Q: The target is the sulfurtransferase TusA from Pseudomonadota: MHFDRELDVKGLNCPLPILRTKKALAEMSTGEVLHVLATDPGAVKDFEAFARQTGNELLSRSETGKVFEFFLRRK

The starting antibody Fv is: VH: EVQLVQSGAEVKKPGSSVKVSCKASGGTFRDFVISWVRQAPGQGLEWMGVINIRYGTTNYAQKFQGRVTITADESTSTAYMELSSLRSEDTAVYYCARHNIFTATLDYWGQGTLVTVSS VL: NFMLTQPHSVSESPGKTVTISCTRSSGSDGYLNAQWYQQRPGSAPTTVIYEGDERASGVPDRFSGSIDSSSNSASLTISGLKTEDEADYYCQSTGVEEFIIVFGGGTKLTVL

Predicted complex (target, then binder):
Amino acid sequence: MHFDRELDVKGLNCPLPILRTKKALAEMSTGEVLHVLATDPGAVKDFEAFARQTGNELLSRSETGKVFEFFLRRK
Amino acid sequence: EVQLVQSGAEVKKPGSSVKVSCKASGGTFRDFVISWVRQAPGQGLEWMGVINIRYGTTNYAQKFQGRVTITADESTSTAYMELSSLRSEDTAVYYCARHNIFTATLDYWGQGTLVTVSS
Amino acid sequence: NFMLTQPHSVSESPGKTVTISCTRSSGSDGYLNAQWYQQRPGSAPTTVIYEGDERASGVPDRFSGSIDSSSNSASLTISGLKTEDEADYYCQSTGVEEFIIVFGGGTKLTVL
Repeated sequence: MHFDRELDVKGLNCPLPILRTKKALAEMSTGEVLHVLATDPGAVKDFEAFARQTGNELLSRSETGKVFEFFLRRK
Repeated sequence: EVQLVQSGAEVKKPGSSVKVSCKASGGTFRDFVISWVRQAPGQGLEWMGVINIRYGTTNYAQKFQGRVTITADESTSTAYMELSSLRSEDTAVYYCARHNIFTATLDYWGQGTLVTVSS
Repeated sequence: NFMLTQPHSVSESPGKTVTISCTRSSGSDGYLNAQWYQQRPGSAPTTVIYEGDERASGVPDRFSGSIDSSSNSASLTISGLKTEDEADYYCQSTGVEEFIIVFGGGTKLTVL
């Protein structure tokens, strides 16, 4: 999937993956896509809630081994 | 709706400890991130520390490191803040507040607990 | 760690506009946004602005927030001042390298 910026937050636990994602999205323009890599076991629930509560769109998510990948569109 | 209800006012002697409770209702307590914030009479808000209940992890403000302990009990949906080696300057209203990490706000506050430290 | 600096007090007449500043110290690793809380005497604080410019539910649109990244600062603007706006106002931000929460020193707003 196309993305404009990548953020690697593997090895970090809640709330740092979300907080760093917020910082990255704030530096991006509306419609741009952020690719996030995380290993926090709660990441799926957290990024789904993040998208719902902030209005940033969760375009897709996947899991390979212990790594979760999220694609978020800046609102 | 989320509510945070704190234990009642306390009067303590210097050198003792206080443990304030914060009972949560509404929402899923395990998912809460709870901060403790105090306010001395006529003074501003001062962050003391935070607990992520899901992981049991805490971060404390440097000023309180070594004197503050924040804990949570999932079975009673209650968070606690314990402050030891009390001094008169610890006289304050102590608040618990839920941190909404997704919107970056402390969105629900307890009613506050007055702790008075006097001899 | 970083600090947030606010003016100690501001005052203005009913119907007028005030702006309360909140400046983050240089060299911080913090997320460049601000939350704003209103506190009336004897009450817990309540959120008025979050994420720099979003109004909390029930907050009138005469309250607005902004971020100026060039000056590493946030502002709370209250237009059409009412006497009930007389309160203490606190800015707050959160670190992103470590999970820390920082409050400004607070600003007493007097409406005369």

A: Every structure and outcome here is a model's prediction, untested by experiment.

Q: Numbering each chain sequentially, the first variant is light Y31R + G95S. Light Tyr31 lies against target Lys22, Lys23 and Ala26, and light Gly95 grazes target Leu19. What happens?

A: It ranks worse than the start, which remains the reference. The arginine only brushes Ala26, and the serine has no lasting contact. A positive charge probably sits poorly beside the lysines.

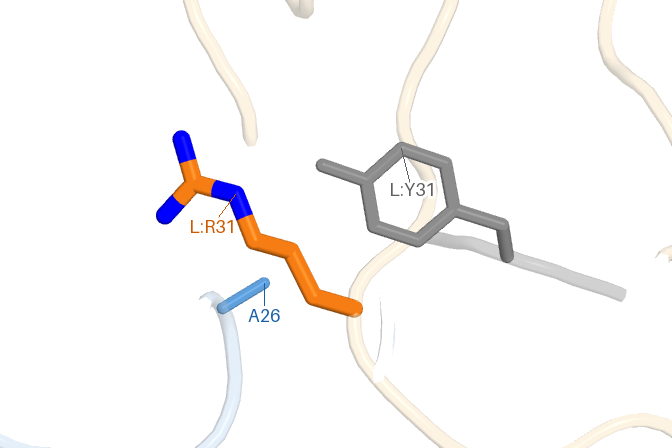
Light Y31R beside target Ala26, with the old side chain gray, the new one orange and the target blue. Each close-up shows one of several predicted models, with close polar atoms joined by dashes; the description keeps to bonds found in a majority of the models.

Q: What about heavy N52D + H99F? The asparagine hydrogen-bonds to the backbone of target Cys14, while the histidine has no steady partner.

A: This variant is predicted to bind more tightly and becomes the reference. The hydrogen bond goes, but heavy Phe99 meets target Pro15. Added nonpolar contact may outweigh the loss.

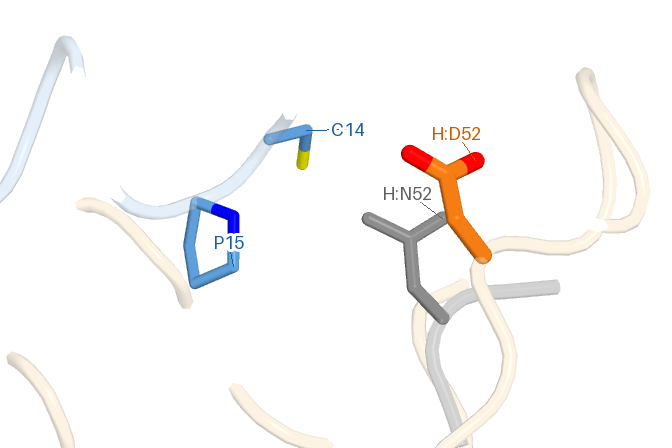
Heavy N52D near target Cys14 and Pro15.

Q: And heavy N59S + A104V? The asparagine holds nothing, and the alanine skims target Leu19 and Lys22.

A: The ranking hardly moves, so the reference stays. The serine is also idle, and the valine fits closer against both residues without evident benefit.

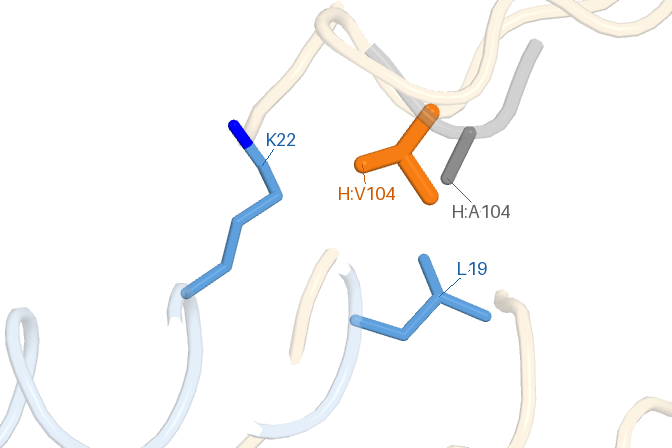
Heavy A104V with target Leu19 and Lys22.

Q: Heavy N100W + T103I replaces an unengaged asparagine and a threonine grazing target Lys22. How does it fare?

A: It ranks better, and both edits carry forward. The tryptophan rests against target Gln53 and hydrogen-bonds to it, while the isoleucine still only grazes Lys22. Heavy Phe99 and Ile101 reach target Leu19 and Ile18 respectively, so the whole loop may fit better.

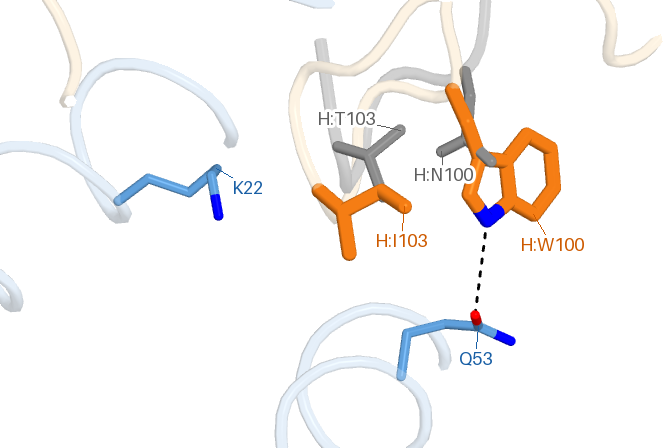
Heavy N100W + T103I with target Lys22 and Gln53.

Q: What does light V96Y + F99M do? The valine touches target Leu19, Arg20 and Lys23, and the phenylalanine covers Pro15 and Leu19.

A: Binding is predicted to be far weaker. The tyrosine lies against target Lys22 and Lys23, and the methionine keeps only Pro15. Heavy Phe99 also leaves Leu19, so uncovering that leucine is a likely cost.

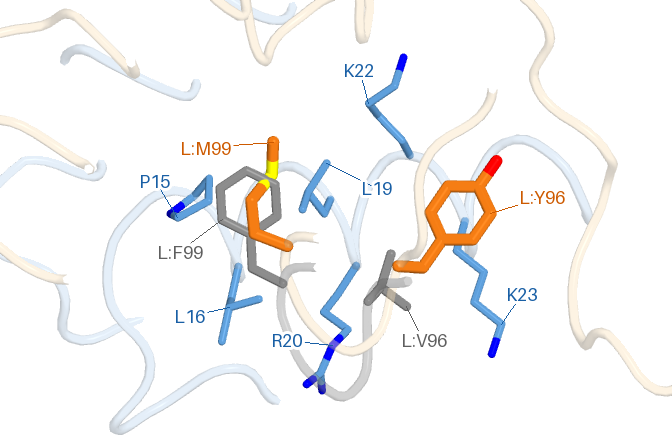
Light V96Y + F99M around target Pro15, Leu19 and Lys23.

Q: Heavy F99M + W100S changes the rings on target Leu19 and Gln53. What follows?

A: It ranks far worse. Neither replacement keeps a steady contact, presumably because the smaller side chains cannot fill the same space.

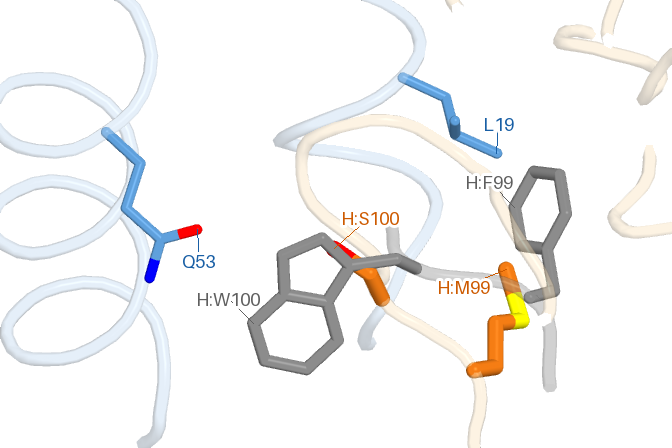
Heavy F99M + W100S with target Leu19 and Gln53.

Q: How about light L32D + V96Y? The leucine leans on target Lys22 and Lys23, and the valine on Leu19, Arg20 and Lys23.

A: This pair is predicted to bind much more weakly. The tyrosine keeps Leu19 here, but the aspartate merely skims Lys22 and Ala26, forming no salt bridge. The lysines' hydrocarbon stems may prefer a nonpolar neighbor, though either edit could be responsible.

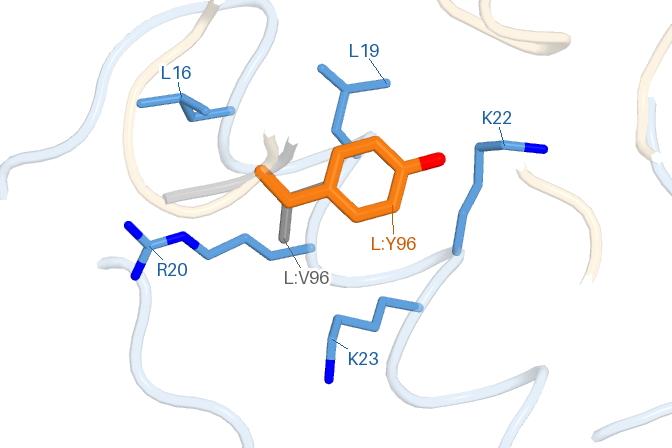
Light V96Y near target Leu19, Arg20 and Lys23.

Q: Heavy F102T + light V96M changes that valine and a ring nestled among target Ile18, Asp46, Ala49, Phe50 and Gln53. Where does it rank?

A: Far worse than the reference. The threonine hydrogen-bonds to Gln53 but loses Ile18 and Asp46, suggesting an underfilled pocket. The methionine keeps target Leu19 but gives up Lys23.

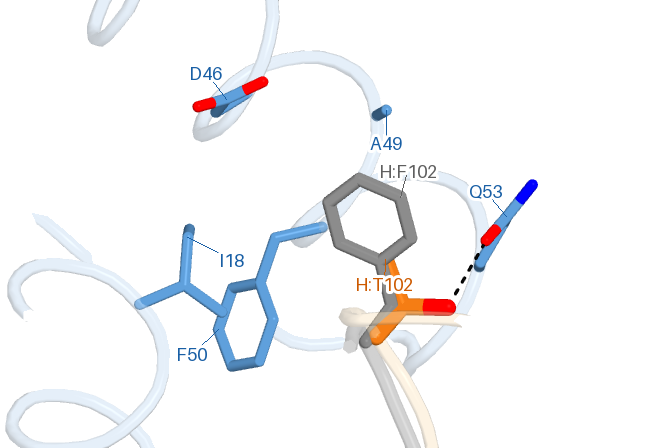
Heavy F102T among target Ile18, Asp46, Phe50 and Gln53.

Q: And light Y31N + L32H? The tyrosine's backbone now hydrogen-bonds to target Lys23, and the leucine touches Lys22 and Lys23.

A: Weaker binding is predicted. The asparagine disengages and the histidine settles on target Ala26, so lost contact with the lysines may be the cause.

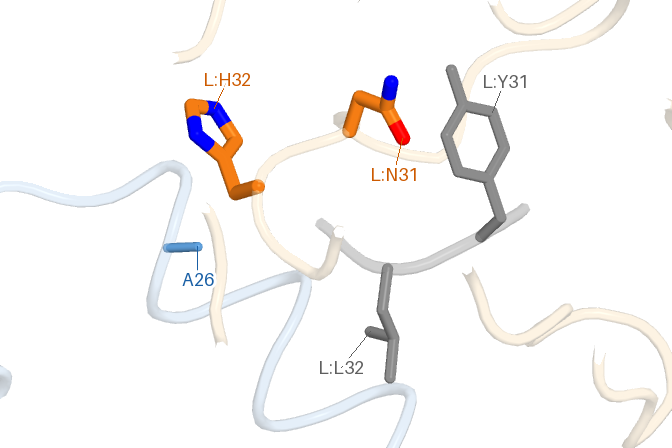
Light Y31N + L32H beside target Ala26.

Q: What of heavy D52M + Y55D? The aspartate brushes target Cys14 and Pro15, and the tyrosine rests on Cys14.

A: It ranks better and becomes the reference. Heavy Met52 covers Cys14 and Pro15, while heavy Asp55 has no steady contact. Heavy Arg54 trades an unfavorable approach to target Lys45 for a salt bridge with Asp46. Nonpolar cover and better charge pairing could both contribute.

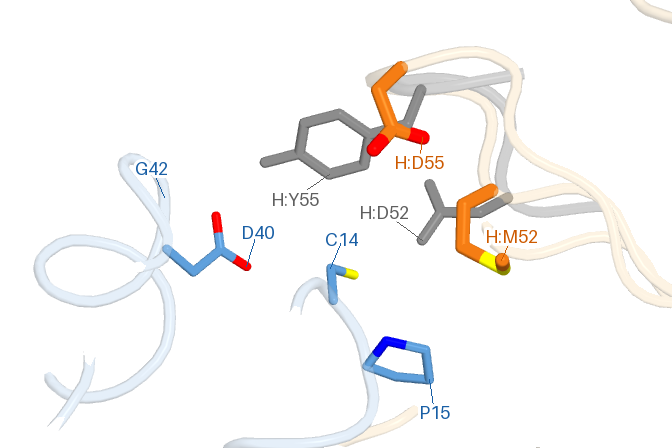
Heavy D52M + Y55D with target Cys14, Pro15, Asp40 and Gly42.

Q: Heavy R54N + F102V changes that bridging arginine and the pocket's ring. What is the result?

A: The variant is predicted to bind more weakly. The salt bridge disappears, and the valine retains target Ala49, Phe50 and Gln53 but misses Ile18 and Asp46. Either loss could matter.

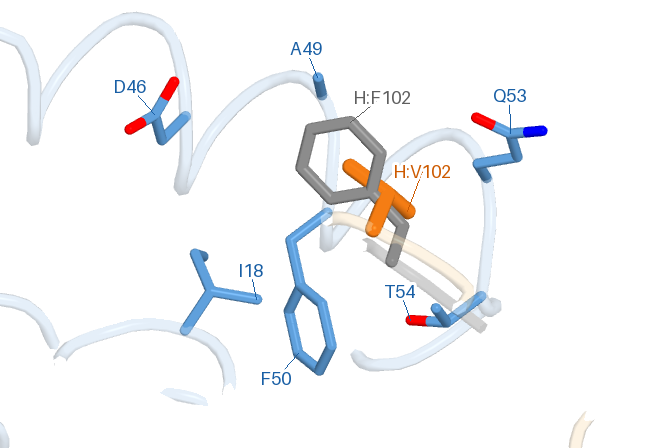
Heavy F102V among target Ile18, Asp46, Ala49 and Phe50.

Q: In heavy W100N + light N33P, the tryptophan engages target Gln53 and light Asn33 skims target Ala26. How does it compare?

A: It comes out about level. The new asparagine only grazes Gln53, and the proline has no partner. The tryptophan therefore seems dispensable, which hints that heavy position 99 mattered more when both rings were replaced.

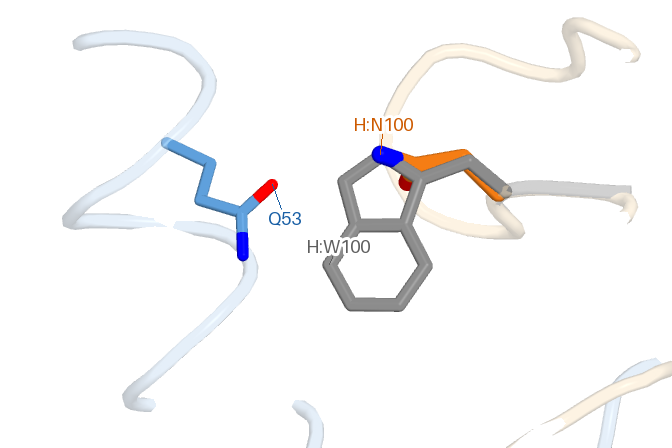
Heavy W100N beside target Gln53.

Q: What about heavy M52T + F102Y, at the methionine on target Cys14 and Pro15 and the ring in the pocket?

A: Predicted binding is essentially unchanged. The threonine keeps Cys14, and the tyrosine keeps the pocket contacts except target Ile18. Heavy Arg54 adds a salt bridge to target Asp40, perhaps compensating.

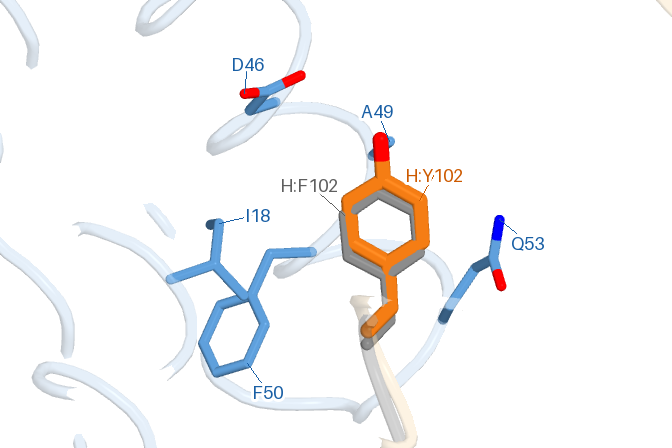
Heavy F102Y among target Ile18, Asp46, Phe50 and Gln53.

Q: And heavy M52T + light E97I, changing the same methionine and a glutamate salt-bridged to target Arg20?

A: It ranks about the same. The threonine again holds Cys14, and the isoleucine preserves the backbone hydrogen bond to Arg20. The salt bridge apparently adds little.

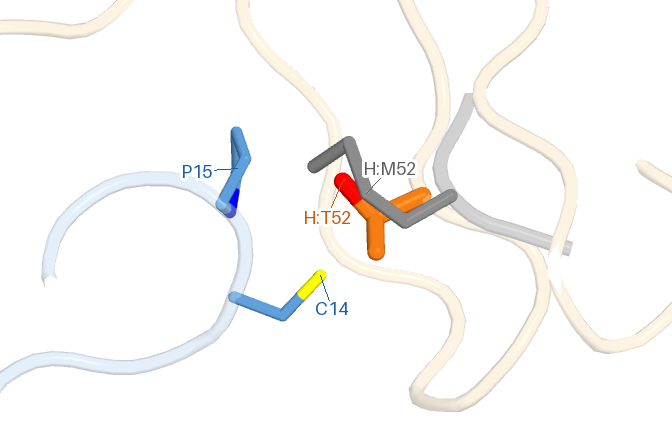
Heavy M52T with target Cys14 and Pro15.

Q: Light E98I + F99L replaces a glutamate grazing target Leu16 and the ring over Pro15 and Leu19. What happens?

A: It ranks far worse, and the pose shifts. The isoleucine meets target Leu19 and Lys22, the new leucine loses touch, and the salt bridges to target Lys45 and Asp46 break. The ring may help set the binder's orientation.

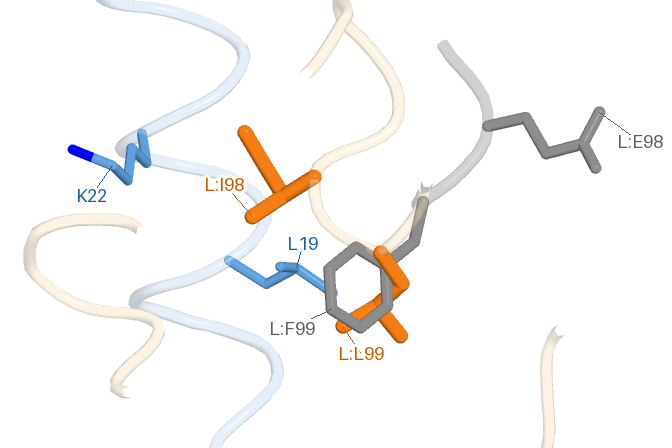
Light E98I + F99L near target Leu19 and Lys22.

Q: How does heavy F99G + light F99W do? Both phenylalanines touch target Leu19, and the light one also Pro15.

A: Much weaker binding is predicted. The tryptophan keeps both contacts, but the glycine has none, and heavy Ile101 leaves target Ile18. A cavity or a floppier loop is plausible, as is crowding by the larger ring.

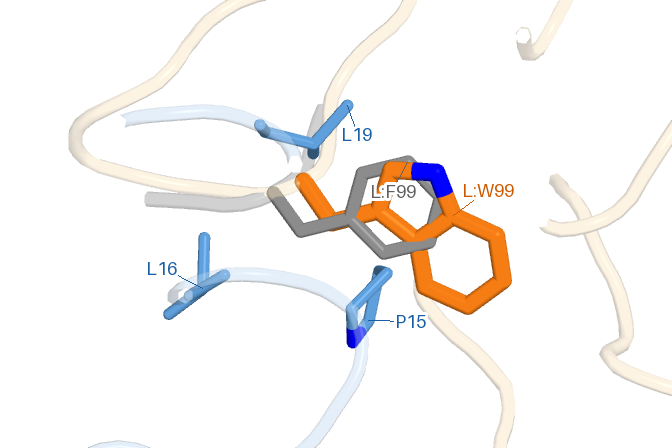
Light F99W with target Pro15, Leu16 and Leu19.

Q: What of heavy D31K + M52V? The aspartate pairs with target Lys45, and the methionine covers Cys14 and Pro15.

A: The ranking holds roughly steady. The new lysine has no partner, and the valine keeps Cys14. Heavy Arg54 gains target Cys14 and Asp40, possibly offsetting the lost salt bridge.

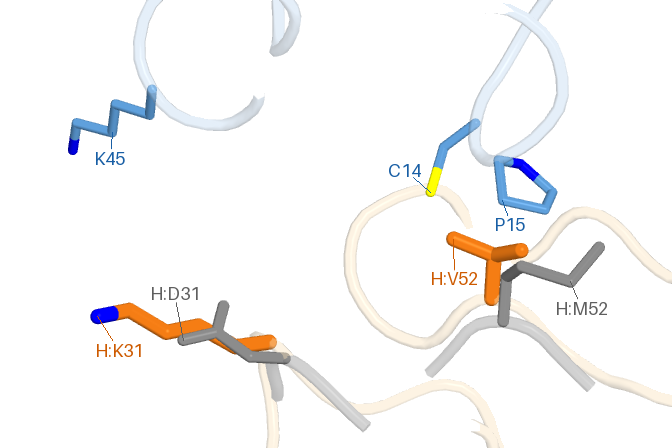
Heavy D31K + M52V with target Cys14, Pro15 and Lys45.

Q: And heavy I103S + light E98N, where the old residues just brush target Lys22 and Leu16 respectively?

A: There is no clear change in rank. Both replacements stay similarly peripheral, which probably explains the tolerance, even though some neighboring contacts with target Lys22 and Gln53 lapse.

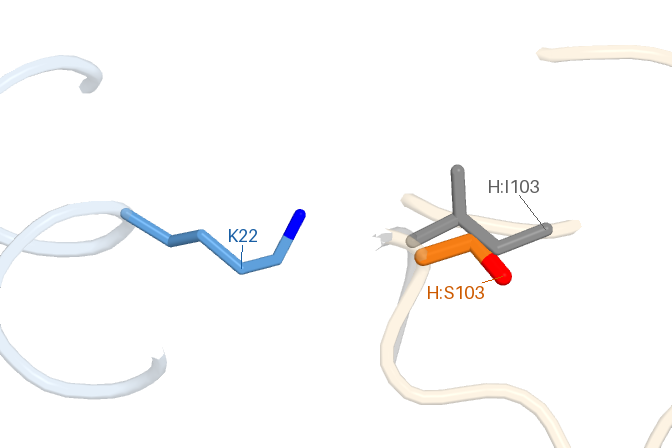
Heavy I103S beside target Lys22.

Q: Which design is best overall?

A: The one carrying heavy N52M + Y55D + H99F + N100W + T103I. It ranks far better than the start, and its interface is confidently predicted.

Its sequence is: VH: EVQLVQSGAEVKKPGSSVKVSCKASGGTFRDFVISWVRQAPGQGLEWMGVIMIRDGTTNYAQKFQGRVTITADESTSTAYMELSSLRSEDTAVYYCARFWIFIATLDYWGQGTLVTVSS VL: NFMLTQPHSVSESPGKTVTISCTRSSGSDGYLNAQWYQQRPGSAPTTVIYEGDERASGVPDRFSGSIDSSSNSASLTISGLKTEDEADYYCQSTGVEEFIIVFGGGTKLTVL

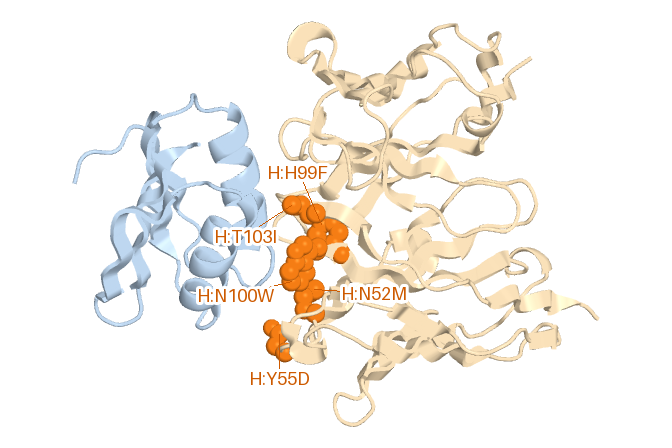
The final complex, with the target pale blue, the binder pale orange and side chains that differ from the start as orange spheres.

Q: What does this target want from a binder?

A: The predictions favor nonpolar cover over target Pro15, Ile18 and Leu19, supplied by heavy Phe99, heavy Ile101, light Phe99 and a compact light Val96. They also favor an aromatic ring at heavy 102, in the pocket by target Phe50, and light Tyr31 and Leu32 alongside target Lys22 and Lys23. Methionine, threonine and valine all serve at heavy 52, against target Cys14, with heavy Arg54 reaching nearby target aspartates.

Heavy 103 and the salt bridges from heavy Asp31 and light Glu97 look negotiable. The predictions disfavor shrinking the central rings, enlarging light Val96, or putting charged or smaller polar residues at light 31 and 32. Because the edits come in pairs, each position's role remains an inference.